Student: The target is the minor capsid protein from Paenibacillus.

Target sequence: MAFIPMHQTAVISPFTGNDPDYNEPQYGADYSLACRFDEGVKLVRNRNGEEVVSVGAFLFDKLADISINDRLTFTNELGTVTTYDPLTISVIRDFSGRPILTEVSV

Starting binder: QNASNLSPEEFERRLTEIAEEFIREIRANGGRPPADPELRDKMARVVRFFPPELARELRRLLQ

Predicted structure:
């Protein structure tokens, strides 16, 4: 008897701009994507060349429409809901240059 | 086709197919990993998401 595979989805909250009066981020309508999420503390290098601590990584199919200012929400097996902000977004391409996976470190 | 409507089960099959294709392409390249260091690094980072037997073979091939 096989164990039921872990069904993983992430809820994406797309960034739409800052509130000009309070300089707070605003988000549009949420949507969901199938994903794999790997928890683990790792050092990653951000766009400014700085090493920052990542607590996990999401993997999405092909070219996911996720921007660095978006917010990702994940519910684990215990029902714990955690919100993450992307640190890096990397597109993995095949040998022909086609996008096959998107990795988002958080 | 960009972002997918795949179920989690379909996404798992995609990961298997991707891993198998990487192995096939490296073997067709004389067993040598891709010369592009960016592609090699990105492959190494995503290997942990692949089925264990394929992940082990890819780690071996990428060294």
């Amino acid at each position: 008897m096989a164990f039921i595979p872990m069904h993983q989805t992430a809820v994406i909250s797309p960034f739409t701009g800052n509130d000009p009066d309070y300089n707070e981020p605003q988000y549009g309508a949420d949507y969901s994507l199938a994903c794999r999420f790997d928890e683990g503390v790792k050092l990653v290098r951000n766009r400014n060349g700085e090493e920052v601590v990542s607590v996990g990584a999401f993997l999405f199919d092909k070219l996911a429409d996720i921007s660095i200012n978006d917010r990702l929400t994940f519910t684990n097996e215990l029902g714990t809901v955690t919100t993450y902000d992307p640190l890096t977004i990397s597109v993995i391409r095949d040998f022909s240059g086609r996008p096959i996976l998107t990795e988002v470190s958080v | 086709q960009n972002a997918s409507n795949l179920s989690p089960e379909e996404f798992e099959r995609r990961l298997t197919e991707i891993a198998e294709e990487f192995i096939r392409e490296i073997r067709a390249n004389g067993g040598r990993p891709p010369a592009d260091p960016e592609l090699r690094d990105k492959m190494a980072r995503v290997v942990r998401f692949f089925p264990p037997e394929l992940a082990r073979e890819l780690r071996r091939l990428l060294q």

All structures and binding outcomes discussed here are computed predictions, not measurements.

What does S4I+R48Q do to the binder in the first round?

Tutor: It scores below the starting design, which remains the parent, the best design so far. Binder S4, in the opening loop, loses its hydrogen bond to target D61. In helix 2, binder R48 forms salt bridges with target D38 and E103, whereas neutral glutamine only grazes D38. Either loss could be responsible.

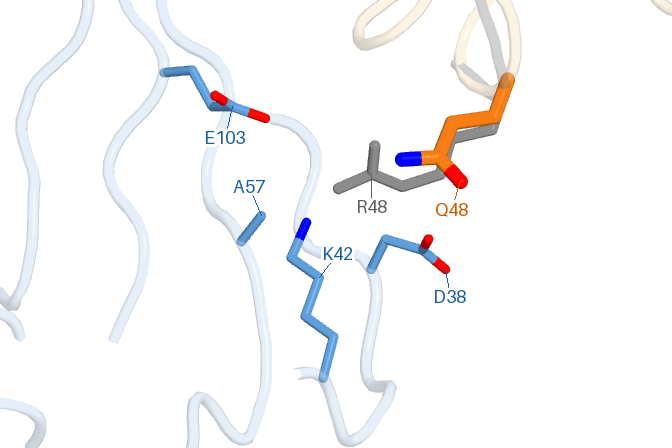
R48Q near target D38, K42 and E103, with the old side chain gray, the new one orange and target residues blue. In every panel, a dashed line is a polar contact in that particular model; a bond that most other predictions lack is treated as absent in the text.

Student: How about L6Y+F11E+R14Y?

Tutor: That is predicted to impair binding severely, leaving no reliable placement on the target. In the parent, loop residue L6 rests against target D61. In helix 1, binder F11 nestles among target C35, R36, L59, F60, D61 and L101, while binder R14 pairs with D61 and hydrogen bonds to the target's I100 backbone. Putting a charge into F11's largely greasy site is probably costly, but the mutations aren't separated.

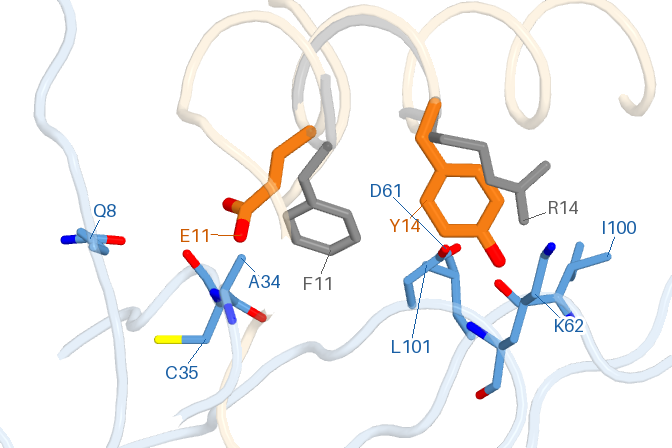
F11E+R14Y laid onto the parent's pose, near target C35, D61, I100 and L101.

Student: And N2G+F49Y?

Tutor: It scores below the parent. Binder N2 only brushes target K62 and L63, and glycine makes no lasting contact. In helix 2, tyrosine keeps F49's packing against target R36, D38 and L59 and its backbone hydrogen bond to R36. The contacts don't explain the drop.

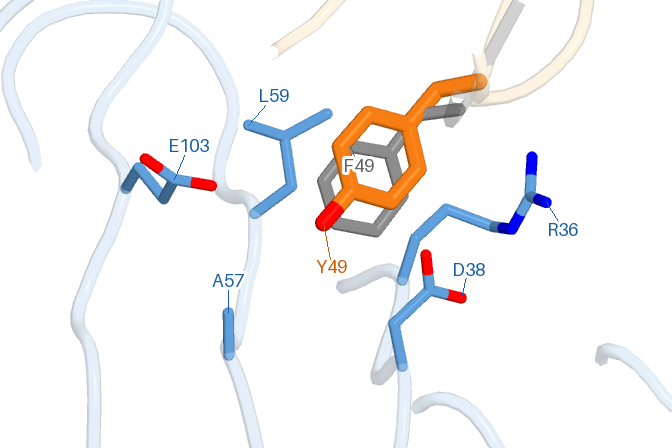
F49Y beside target R36, D38 and L59.

Student: What happens with R14N+L15F, both in helix 1?

Tutor: The variant scores far below the parent, and its binding pose is uncertain. Asparagine is short and neutral, so it cannot reproduce R14's salt bridge with target D61. Phenylalanine might also crowd target R36 and L101, where binder L15 sits.

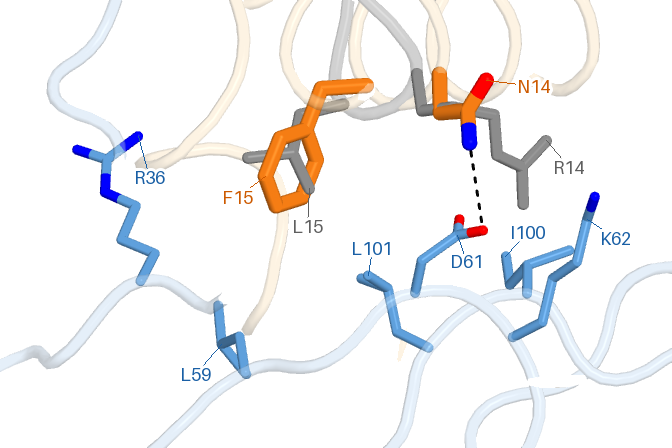
R14N+L15F with target R36, D61, I100 and L101.

Student: What about R14F+E25R?

Tutor: Predicted binding is greatly impaired, again without a dependable pose. Phenylalanine can supply neither of R14's polar links to the target. Binder E25, further along helix 1, lies against target F95 in the parent, so its replacement may contribute too.

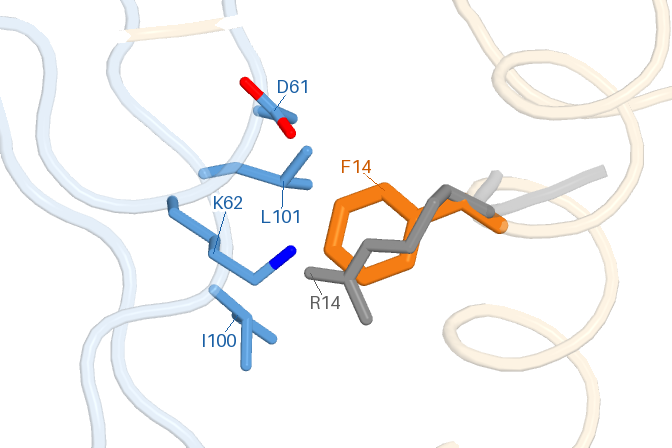
R14F near target D61, K62 and I100.

Student: How does N2P+E12D fare?

Tutor: It scores above the parent, and both mutations are carried forward. In helix 1, binder E12 hardly reaches target P5, but the shorter aspartate hydrogen bonds to target H7. The charge is unchanged, which suggests that better placement matters. Proline only skims target Y31, though it could help by stiffening the binder's opening loop.

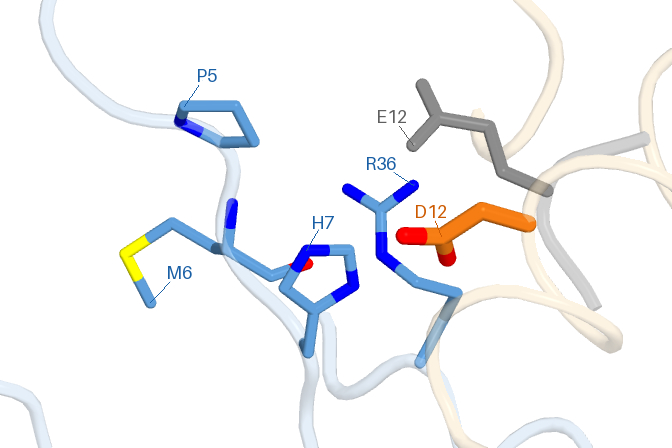
E12D beside target P5, H7 and R36.

Student: What does M43S+R48W do in helix 2?

Tutor: It is predicted to impair binding sharply. Serine gives up M43's packing against target F95, and tryptophan trades R48's salt bridges to target D38 and E103 for a glancing touch on D38. A new backbone hydrogen bond between binder Q1 and target L63 doesn't compensate. Together with the first round, this suggests that the acidic patch prefers a positive partner, although R48 never changes alone.

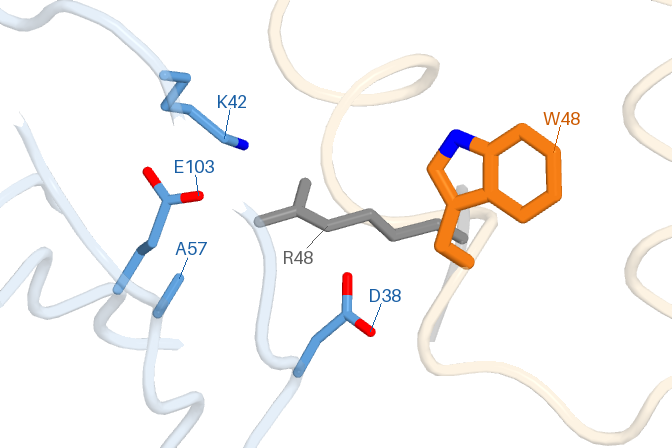
R48W with target D38, K42 and E103.

Student: And A3P+K42D?

Tutor: This pair is predicted to improve binding and gives the new parent. In helix 2, binder K42 hydrogen bonds to the backbone of target V91 and leans on I92; aspartate keeps only the I92 contact. Binder R45 also loses its hydrogen bond to target S90, but binder L39 now settles against target D94 and F95. Loop position 3 merely swaps a faint contact with target D65 for one with L63. Perhaps helix 2 sits better or proline steadies the loop, but the contacts give no clear answer.

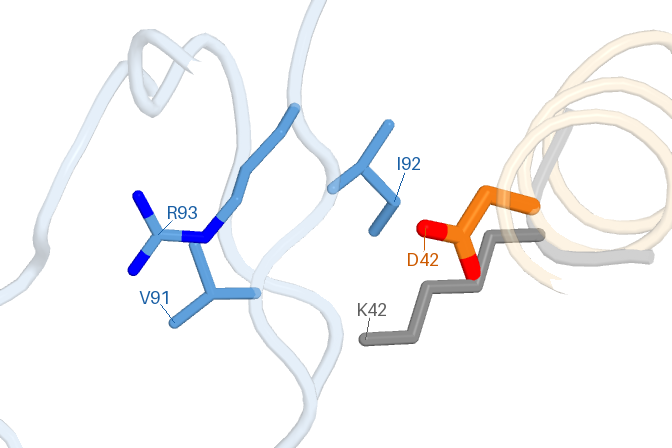
K42D beside target V91, I92 and R93.

Student: What comes of E25R+R45Y?

Tutor: It scores far below the parent. Binder position 25 still lies against target F95. In helix 2, tyrosine packs and hydrogen bonds with the target's K42 and E103, but R45's salt bridge to E103 is gone. Binder R48 also loses its bridge to E103, and binder S4 lets go of target D61. The new hydrogen bonds seem a poor exchange for charge pairing.

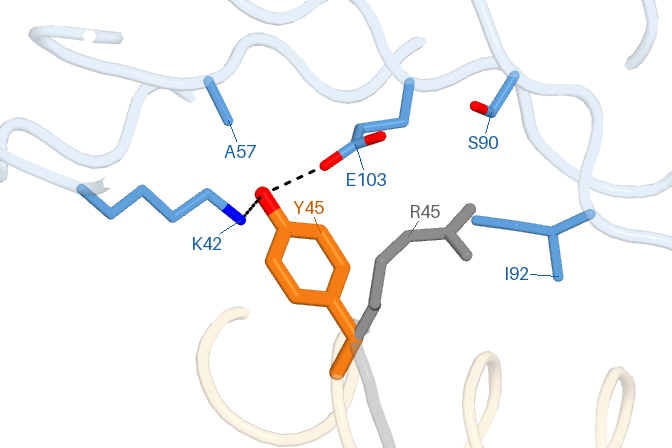
R45Y near target K42, S90, I92 and E103.

Student: How about Q1M+F11L+T16V?

Tutor: Those mutations greatly impair predicted binding. Leucine at binder position 11 keeps target A34, C35 and D61 but no longer packs with R36, L59, F60 or L101. Methionine at the binder's tip gains target L63, while position 16 in helix 1 loses a marginal contact with target F3. The likeliest reading is that leucine, though hydrophobic, cannot fill the site of a broad aromatic ring.

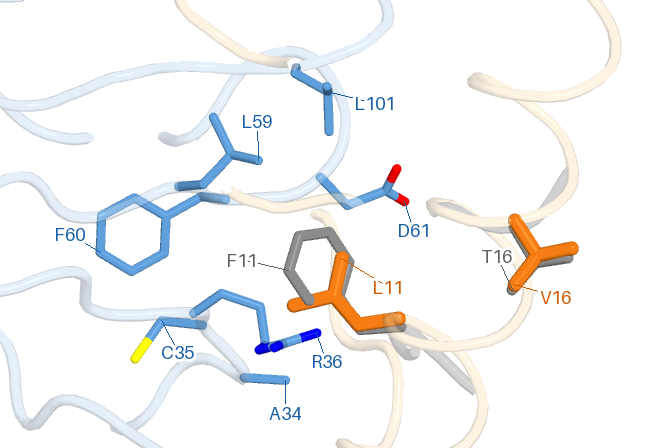
F11L+T16V with target A34, R36, L59, F60 and L101.

Student: What is the outcome of L6D+R14E+F50L?

Tutor: It lands far below the parent, with no trustworthy pose. Binder L6 and R14 both contact target D61 in the parent, so making them acidic probably turns attraction into repulsion. Binder F50, in the loop after helix 2, has no stable target contact to lose, though it could matter to the fold.

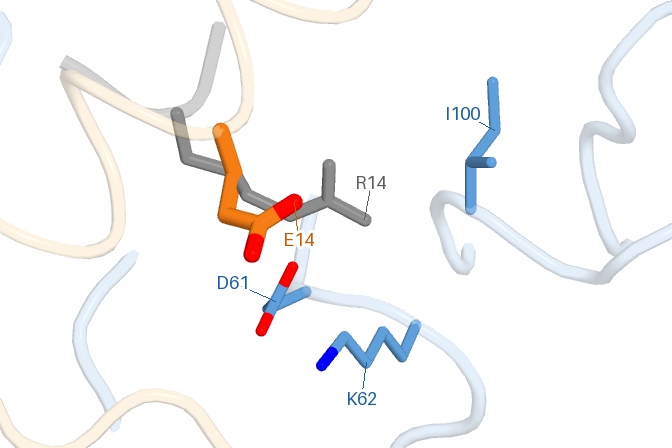
R14E beside target D61, K62 and I100.

Student: And D12T+L39I?

Tutor: That round is predicted to impair binding. Threonine exchanges D12's hydrogen bond to target H7 for one to R36, plus packing against target F3. In helix 2, isoleucine loses L39's hold on target D94 and F95, perhaps because it branches closer to the backbone. Either mutation could account for the decline.

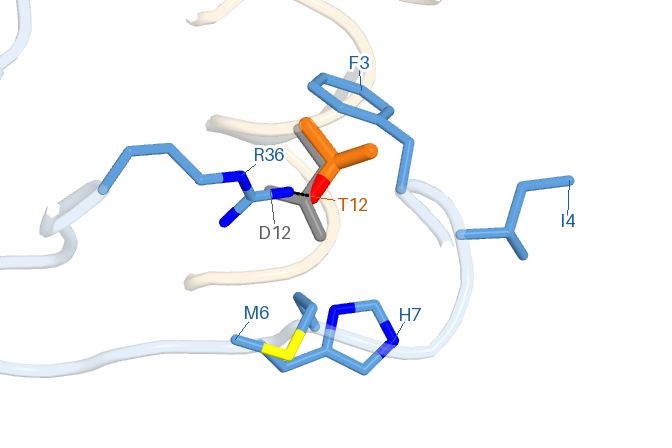
D12T near target F3, H7 and R36.

Student: Where does P2W+P8Y place?

Tutor: It scores far below the parent. Binder P8, at the start of helix 1, fits against target H7 and A34. Tyrosine packs and makes backbone hydrogen bonds with target H7 and R36, while tryptophan just brushes target K62 and L63. Binder R45 gains packing with target E103, but binder S4 loses target D61 and binder E9 loses target H7. The added bulk may displace this end of the binder, or the prolines' rigidity may be missed.

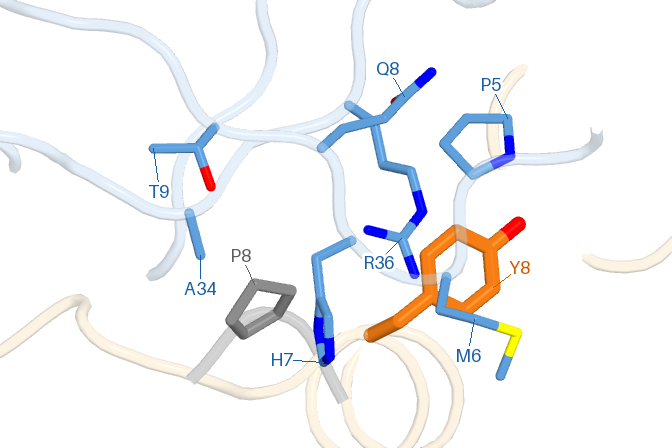
P8Y with target H7, A34 and R36.

Student: What about Q1S+F11V?

Tutor: Modelled binding is severely impaired, and the binder cannot be placed reliably. Its Q1 has no persistent target contact in the parent, so suspicion falls on F11V. Valine would probably leave much of the site around target L59, F60 and L101 empty, consistent with the leucine result.

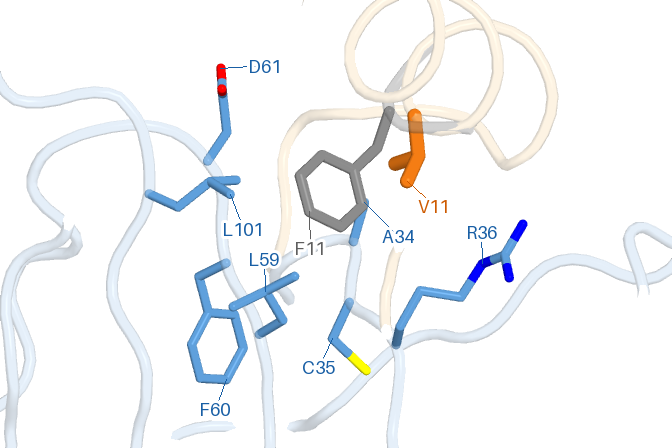
F11V laid onto the parent's pose, among target C35, L59, F60 and L101.

Student: How does E21Y+P37E+V47A do?

Tutor: It scores above the parent, and all three mutations are kept. Binder E21, in helix 1, makes no lasting target contact, whereas tyrosine lies against target D94 and F95 and hydrogen bonds to the F95 backbone. A ring with a hydroxyl suits a loop offering both a greasy side chain and polar backbone. Elsewhere, binder R45 gains packing with target E103, and binder L39 loses target D94. Positions 37 and 47 in helix 2 stay off the target, so tyrosine is a plausible cause, but it isn't tested alone.

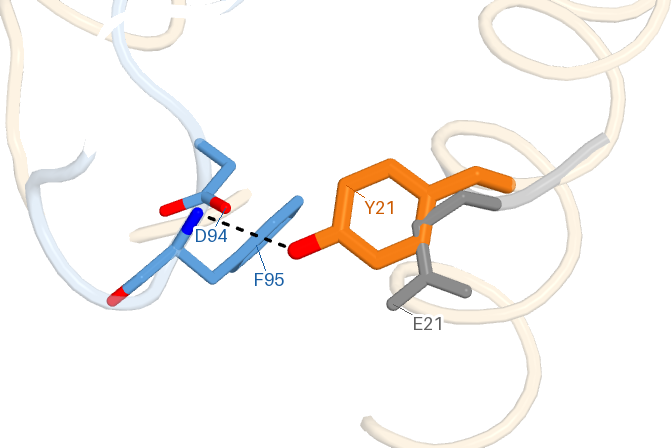
E21Y beside target D94 and F95.

Student: And R14E+L15V?

Tutor: It is predicted to impair binding greatly, with no convincing pose, so the parent stays. Glutamate would face the like charge of target D61, and valine may fall short of target R36 and L101, which L15 reaches. Every R14 replacement tried shares this outcome, although each comes with other mutations.

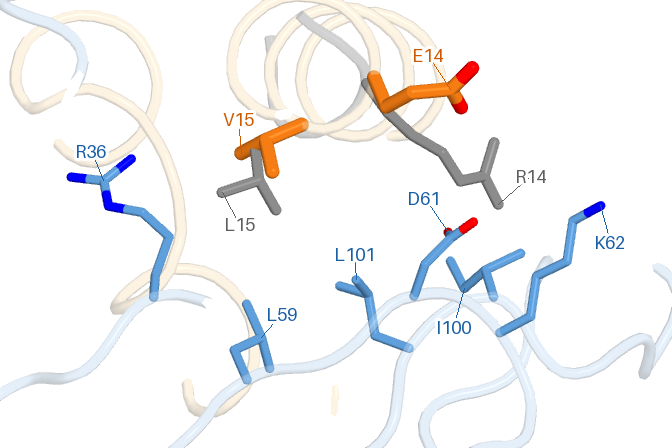
R14E+L15V laid onto the parent's pose, near target R36, D61, I100 and L101.

Student: Which design is best overall?

Tutor: The one carrying N2P+A3P+E12D+E21Y+P37E+K42D+V47A. It scores far above the start, and its interface is predicted with confidence.

Final binder: QPPSNLSPEEFDRRLTEIAEYFIREIRANGGRPPADEELRDDMARVARFFPPELARELRRLLQ

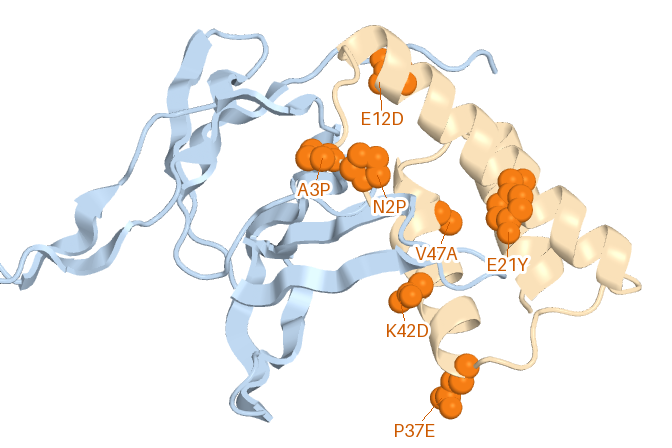
The final complex, with the target pale blue, the binder pale orange and side chains that differ from the start as orange spheres.

Student: So what does this target want from a binder?

Tutor: Because the mutations come in groups, each position's role is an inference. On helix 1, the predictions favor phenylalanine at 11 to fill the site around target L59, F60 and L101, and arginine at 14 to engage target D61 and the I100 backbone. Nearby, they favor a small hydrogen bonding residue at 4 for target D61, compact proline at 8, and aspartate at 12, which in the final design bonds to the target's H7 backbone and pairs with its R36.

On helix 2, they favor arginines at 45 and 48 facing the target's acidic D38 and E103 patch, with phenylalanine at 49 against target L59. Target F95 appears to like being surrounded by aromatic and greasy side chains, here binder Y21, F22, L39 and M43.

The predictions argue against shrinking or charging binder position 11, placing acids beside target D61, and trading those arginines' salt bridges for neutral contacts. They also disfavor bulky additions that gain local contacts while the rest of the interface loses its own.